Target, the bacterial cell division protein ZapA: MSRSKENKPIAVTILGEEYMVACAPDEEEELQASAQYLHQKMREIRTSGRIISNEHVAVMAALNITHEMLQAQAEKESVADDITPRLRSVREKVEAALNESNQLEL

Starting antibody Fv: VH: EVQLVESGGGLVQPGGSLRLSCAASGFTISNNDMSWVRQAPGKGLEWVATIVGLIPKTYYLDSVKGRFTISRDSSKNTLYLQMNSLRAEDTAVYYCAPDDNPGFQYWGQGTLVTVSS VL: DIQMTQSPSSLSASVGDRVTITCKASQNINKEVAWYQQKPGKAPKTLIYLASKLDTGVPSRFSGSGSGTDFTLTISSLQPEDFATYFCLQYYNARNTFGQGTKVEIK

A model of the two together, with the target as the first chain:
Amino acid sequence: MSRSKENKPIAVTILGEEYMVACAPDEEEELQASAQYLHQKMREIRTSGRIISNEHVAVMAALNITHEMLQAQAEKESVADDITPRLRSVREKVEAALNESNQLEL
Amino acid sequence: EVQLVESGGGLVQPGGSLRLSCAASGFTISNNDMSWVRQAPGKGLEWVATIVGLIPKTYYLDSVKGRFTISRDSSKNTLYLQMNSLRAEDTAVYYCAPDDNPGFQYWGQGTLVTVSS
Amino acid sequence: DIQMTQSPSSLSASVGDRVTITCKASQNINKEVAWYQQKPGKAPKTLIYLASKLDTGVPSRFSGSGSGTDFTLTISSLQPEDFATYFCLQYYNARNTFGQGTKVEIK
């Protein structure tokens, strides 16, 4: 029986609450960085908003992050349209390497 | 081991400027919310400013907004507080602390700012 | 902003006494309260976070409770090293606010 990887439960803390998330060992650092970003977004919403539930704050954070992601994709596609395929390939490899080591540095 | 070392405090006249520094080791400040908290002599603790780690957002106590600027240099792992138009009521020990874990778990030793003529 | 009203402002107690300090938030802040101890000339030290969780190395005579708006720090049997000033903090949002502090003095 072949198994390509083994996920383990990793604790992630967001707004003081712990969540157990199944995660491959080589993805743990990226998971923690993602949780930190979400935590900071949720606190931003709480700081600018009224008293609301964590569920509502989480939904608002997800919408904001989704919007930022879609804007970043549109901007990336616009730049890529002006770059030869070879330069795009090099940029993607550099971005992947940076994301593996420094994925939350924007 | 997490360490935070504040510096840059001193004596300054009203209307003057100072820049505080907080050198951090044992964690990366650009990933964390970082705060300045002050304590006037014989008084309680007062939050001053926060810079959010991964999002370009800052927050300020109302009485310092427009006069103080929180910033950081990721390459030096150092937090800054630029204080302009200083007033006597700004006299305090200034602490830096990460605010990104549950509350302020780690504190520096503080740096004293005295504003007097 | 969220106000944290801490009481009492000071108290006198003897070694062995049970001491209770309260903080009331001006709005629901779930459990996002921390408690700090500060001795003269020193930086604050974390005791409790998330209303009731002891920070590493904090003696078990310290306990915290509460949720929503009303929070309590309890020292079950006061020791000589516990004479200090105590502060609550809300970290529910990024505009943190502290209680005014409670000075615990030897009687």

The site is a ZapA helix running from Q36 to T47, plus the loop residues G16 and I51. Binder residues are marked VH or VL, numbered sequentially along each chain; unmarked residues are ZapA's. All structures and binding effects are computed and would need confirming by experiment.

## Round 1: VH D33 and L54

VH D33->L removes a salt bridge to R43, while VH L54->I reshapes a side chain lying against Q36, Y37 and Q40. Under these replacements, predicted affinity falls. No reliable pose emerges, and either the missing charge or the altered branching could be responsible.

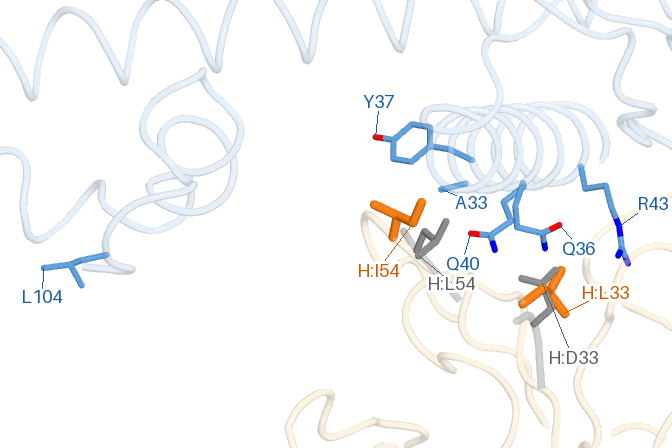
VH D33->L and L54->I near ZapA Q36, Y37, Q40 and R43, with old side chains gray, new ones orange and target residues blue. These views use one predicted model apiece and draw its polar contacts as dashes; the text goes by what most predictions agree on, which may be fewer bonds.

## Round 2: VH G53 and D99

VH G53->S enlarges a residue grazing Q40, and VH D99->K reverses a charge paired with R43. This variant shows a large predicted loss in affinity. Its placement is uncertain, but lysine facing arginine suggests repulsion.

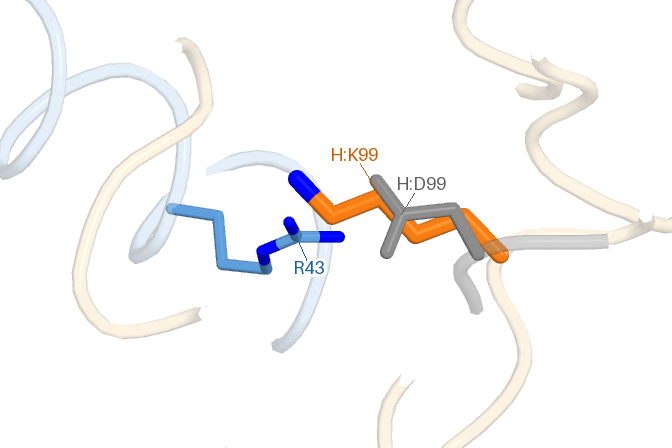
VH D99->K beside ZapA R43, with the variant overlaid on the earlier pose.

## Round 3: VH Y59 and VL Y92

VH Y59 rests on T47, while VL Y92 lies against R46 and makes a backbone hydrogen bond to it. Introduce VH Y59->R and VL Y92->L, and modelled binding declines sharply. With no dependable pose, the loss of two broad aromatic surfaces is only a plausible explanation.

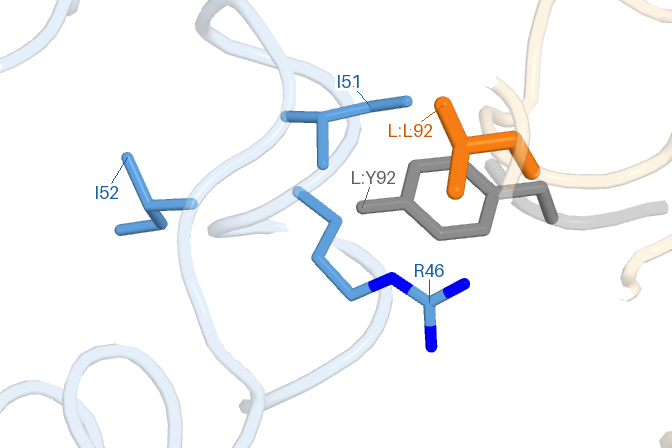
VL Y92->L near ZapA R46, I51 and I52.

## Round 4: VH D33 and L54

VH D33->Y gives up the R43 salt bridge, and VH L54->R changes the residue covering Q36, Y37 and Q40. Against the incumbent, computed binding is about level, so neither is kept.

The tyrosine packs against Q40 and R43 and hydrogen-bonds to the Q40 backbone. The arginine keeps leucine's contacts, reaches A33 and hydrogen-bonds to Q36. VH K57 meets E44, while VL Q27 leaves I51. New packing seems to offset the lost bridge.

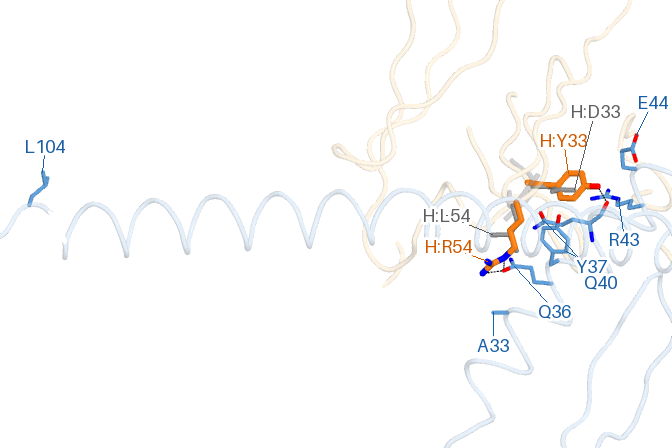
VH D33->Y and L54->R near ZapA A33, Q36, Y37, Q40 and R43.

## Round 5: VH L54 and VL N93

VH L54->S shrinks the contact with Q36, Y37 and Q40. VL N93->G strips a side chain touching T47 from a residue whose backbone bonds to R43. Predicted affinity drops steeply, with no trustworthy pose. Serine may be too small to cover leucine's patch.

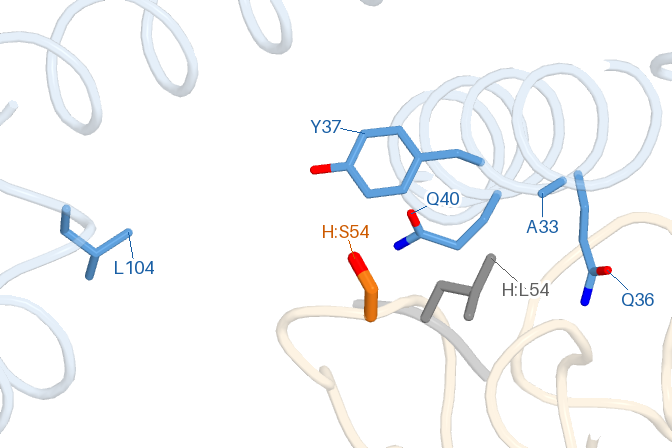
VH L54->S facing ZapA Q36, Y37 and Q40.

## Round 6: VH D99 and VL N30

VH D99->I removes a salt bridge to R43, and VL N30->G trims a residue brushing R46 and N54. The variant shows essentially no change in predicted affinity and is set aside.

Neither new residue holds a lasting contact, and VH D100 loses its hydrogen bond to Q36. The bridge appears dispensable here, perhaps because VH D33 still pairs with R43.

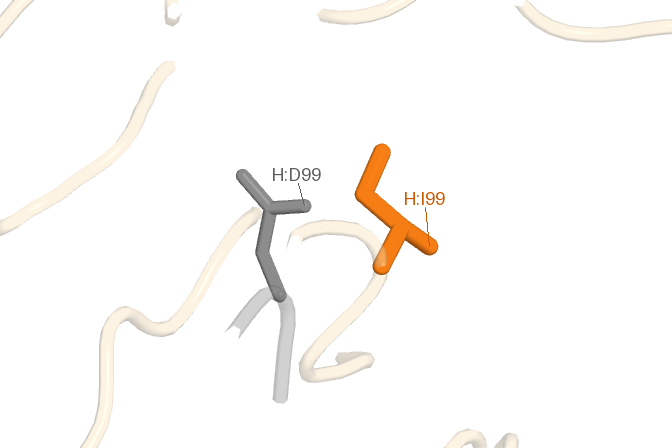
VH D99->I with the old binder overlaid on the new pose, and no target residue near enough to draw.

## Round 7: VH D33 and D100

VH D33 pairs with R43, and VH D100 hydrogen-bonds to Q36. Introduce VH D33->Q and D100->S, and expected binding declines heavily. No clear pose forms. Two negative charges disappear near R43, possibly without the compensating packing that tyrosine offered in round 4.

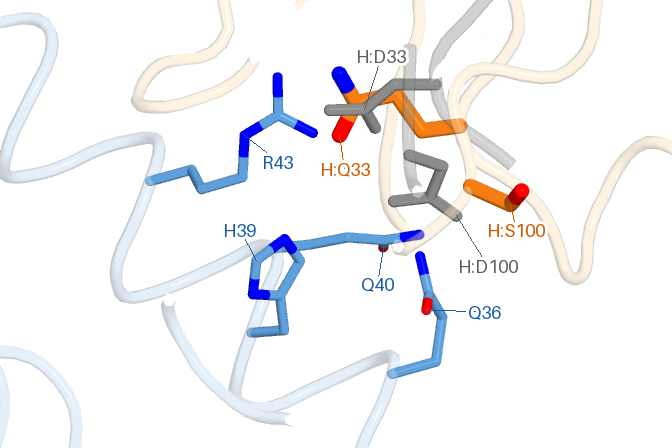
VH D33->Q and D100->S near ZapA Q36, H39, Q40 and R43.

## Round 8: VH V52 and G53

VH V52->P and G53->Y alter neighbors that respectively press on and skim Q40. Compared with the incumbent, the computed outcome is negative for binding. The pose is unresolved, but adding proline and losing glycine could distort the loop carrying VH L54.

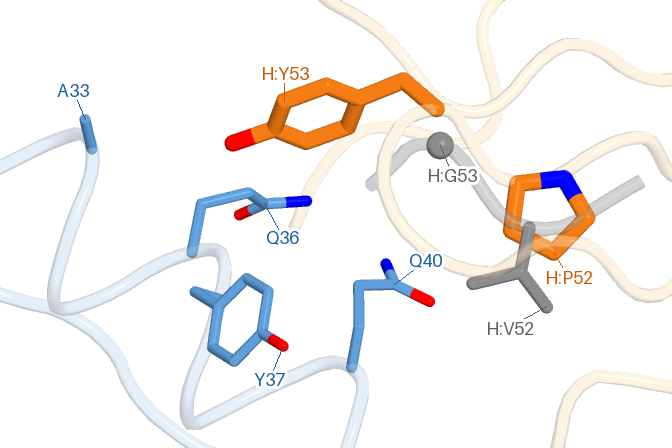
VH V52->P and G53->Y near ZapA Q36, Y37 and Q40.

## Round 9: VH L54 and VL E32

VH L54->G deletes the side chain over Q36, Y37 and Q40, while VL E32->D shortens the salt-bridge partner of R46. Under this pair, predicted affinity plunges. The binder finds no convincing position, and both residues may simply fall short of their partners.

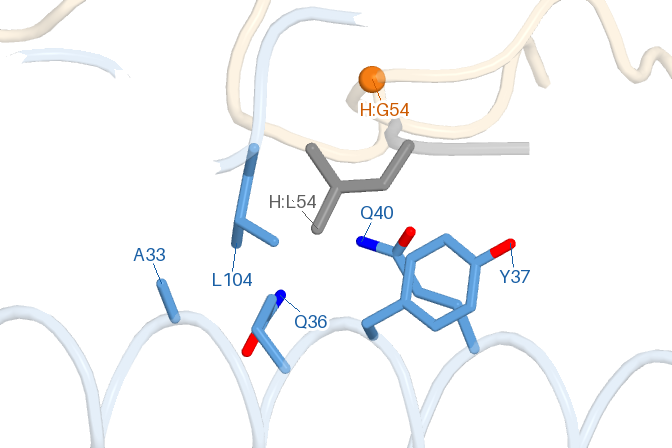
VH L54->G facing ZapA Q36, Y37 and Q40, with the variant overlaid on the earlier pose.

## Round 10: VH N31 and P102

VH N31->K changes a residue whose backbone bonds to Q40, and VH P102->H changes one with no stable target contact. This variant gains predicted affinity and becomes the incumbent.

The lysine preserves the backbone bond, the histidine just brushes T13, and VH D100 lets go of Q36. These contacts do not explain the gain.

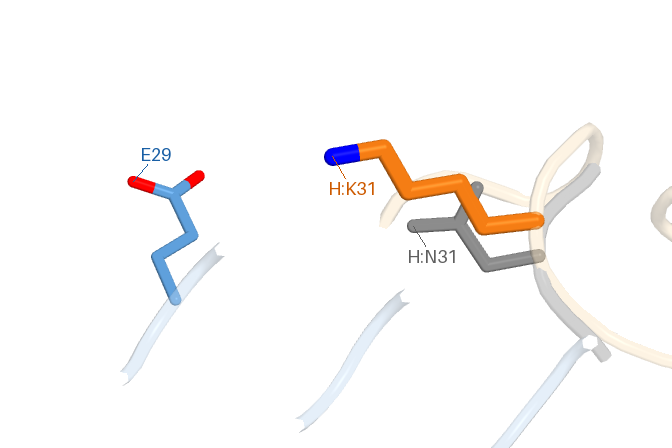
VH N31->K near ZapA E29.

## Round 11: VH D99 and VL L50

VH D99 bridges to R43, and VL L50 sits against G16. Introduce VH D99->E and VL L50->V, and modelled binding declines.

Glutamate keeps the bridge and adds packing against R43, while valine still touches G16. The contacts offer no clear cause, and a preserved salt bridge evidently guarantees little.

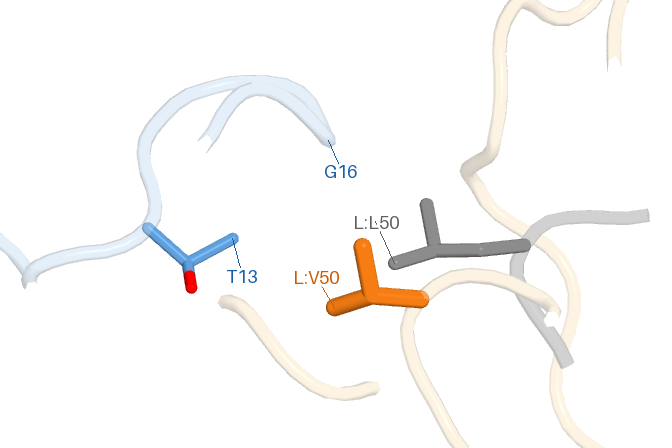
VL L50->V near ZapA T13 and G16.

## Round 12: VL A94 and R95

VL A94->Y enlarges a residue with a backbone hydrogen bond to T47, and VL R95->F replaces one leaning on T47. Against the incumbent, computed binding improves, and both carry forward.

The tyrosine keeps the backbone bond and spreads across R43, E44 and T47, while phenylalanine maintains the T47 contact. VH D33 gains packing on Q40, though VH N101 leaves T13 and VL E32 leaves G16. Broader coverage of the helix and less positive charge near its arginines could both help.

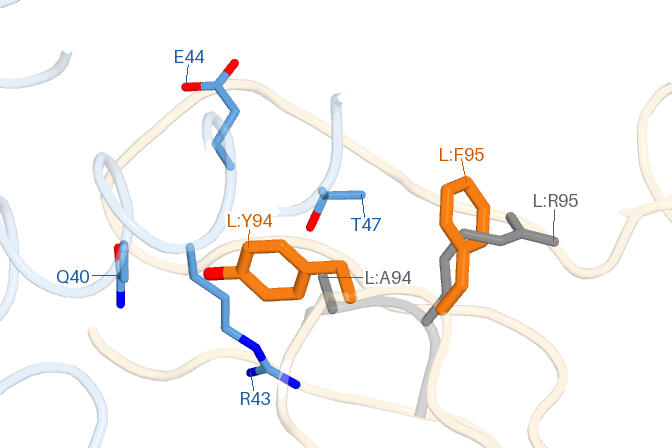
VL A94->Y and R95->F near ZapA R43, E44 and T47.

## Round 13: VH D100 and VL Y94

VH D100->Q changes a residue now lacking a persistent contact, and VL Y94->G removes the ring over R43, E44 and T47. Predicted affinity falls a long way, and no firm pose remains. The lost ring is a likely contributor, though the acid may matter indirectly.

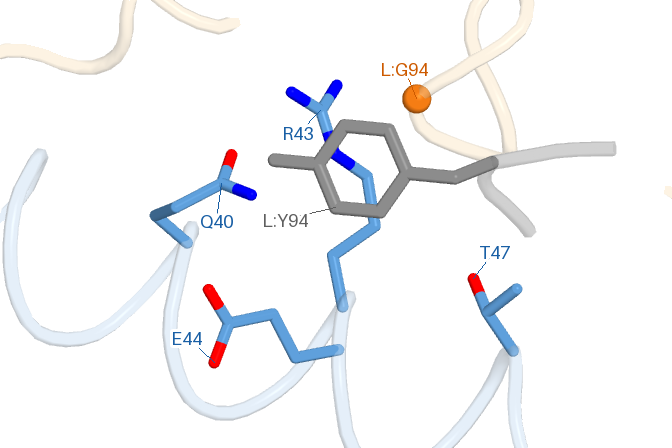
VL Y94->G near ZapA R43, E44 and T47.

## Round 14: VL E32 and N93

VL E32->F gives up the R46 salt bridge, and VL N93->G removes a side chain touching T47. The variant gains predicted affinity and takes over as incumbent.

Phenylalanine packs against L15, G16 and R46, and glycine retains the backbone bond to R43. VH K31 and D99 add backbone bonds to Q36 and R43, respectively. VH N101 moves from H39 to T13, and VL Y91 loses a backbone bond to R43.

A ring spanning loop and helix may be worth more than an exposed charge pair. Since glycine is tolerated here, VH L54->S looks the likelier cause of round 5's loss.

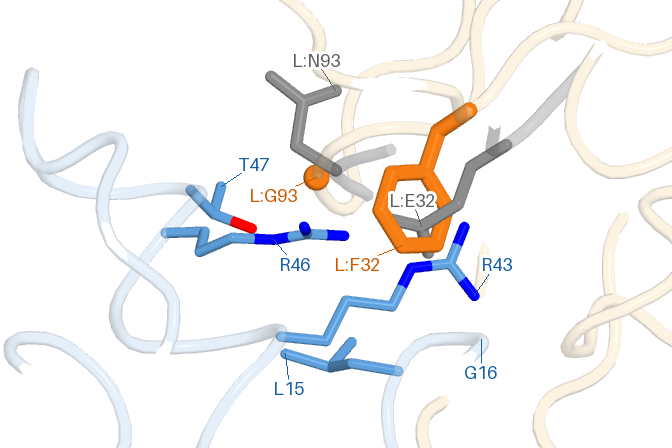
VL E32->F and N93->G near ZapA L15, G16, R43, R46 and T47.

## Round 15: VH L54 and K57

VH L54 covers Q36, Y37 and Q40, while VH K57 now packs against E44 and forms a salt bridge with it. Introduce VH L54->A and K57->V, and expected binding declines severely. No credible pose results. A third small residue at VH 54 suggests that size matters there, although the lost bridge could contribute.

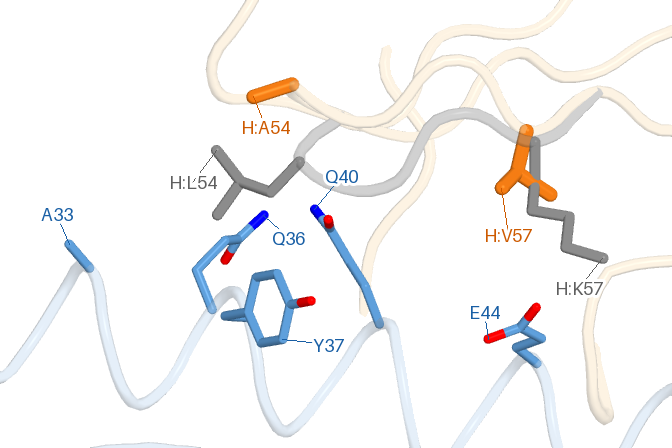
VH L54->A and K57->V near ZapA Q36, Y37, Q40 and E44, with the variant overlaid on the earlier pose.

## Round 16: VL Y92 and N96

VL Y92->R replaces the ring against R46, and VL N96->S shortens a hydrogen-bonding partner of R43. Computed binding is weaker than the incumbent's.

The arginine packs on R46 and bonds to its backbone, but serine scarcely reaches R43. VH Y59 leaves T47 and VL F32 leaves G16, while VH N101 gains a bond to the L15 backbone. Like charges in contact and the lost bond to R43 are both plausible costs.

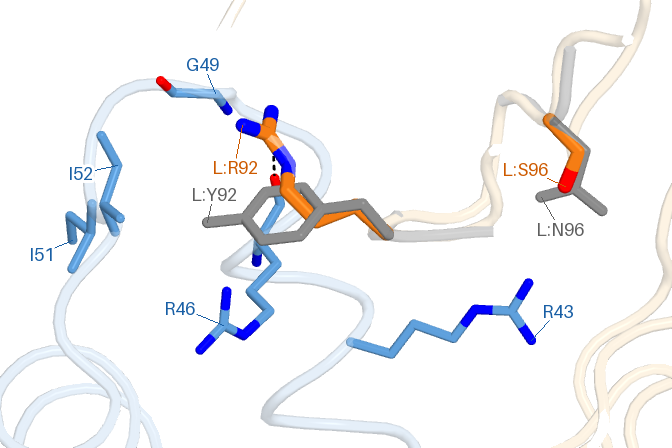
VL Y92->R and N96->S near ZapA R43, R46, I51 and I52.

## What ZapA wants

The best design comes from round 14 and carries VH N31->K and P102->H with VL E32->F, N93->G, A94->Y and R95->F. It is predicted to bind far better than the start, with a confidently modelled interface.

Final design: VH: EVQLVESGGGLVQPGGSLRLSCAASGFTISKNDMSWVRQAPGKGLEWVATIVGLIPKTYYLDSVKGRFTISRDSSKNTLYLQMNSLRAEDTAVYYCAPDDNHGFQYWGQGTLVTVSS VL: DIQMTQSPSSLSASVGDRVTITCKASQNINKFVAWYQQKPGKAPKTLIYLASKLDTGVPSRFSGSGSGTDFTLTISSLQPEDFATYFCLQYYGYFNTFGQGTKVEIK

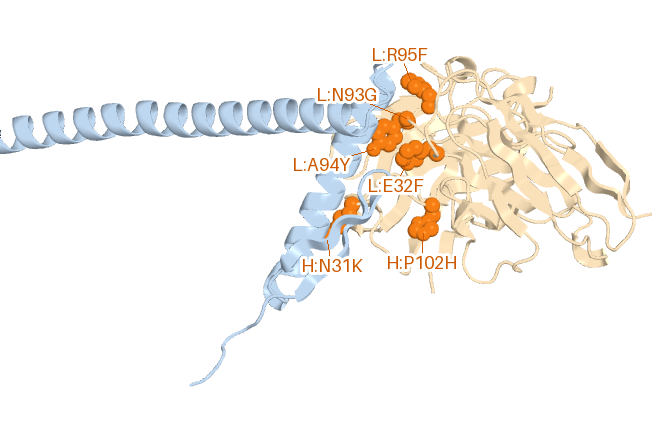
The final complex, with ZapA pale blue, the binder pale orange and side chains that differ from the start as orange spheres.

The predictions favor broad coverage of the helix. Over Q36, Y37 and Q40, that means leucine or a long side chain such as arginine at VH 54, supported by VH V52 and I55. Around R43, E44, R46 and T47, they favor aromatics at VH 59 and VL 32, 92, 94 and 95, with VL F32 also reaching L15 and G16.

The favored design meets R43 with VH D33, VH D99 and VL N96, and E44 with VH K57. Yet VH 33, VH 99 and VL 32 each give up a salt bridge in some variant without a net predicted loss.

Things to avoid are small residues at VH 54, replacing VH G53 or D100, stripping the aromatics, and placing positive charge against R43 or R46. Because every replacement comes paired with another, these preferences remain inferences.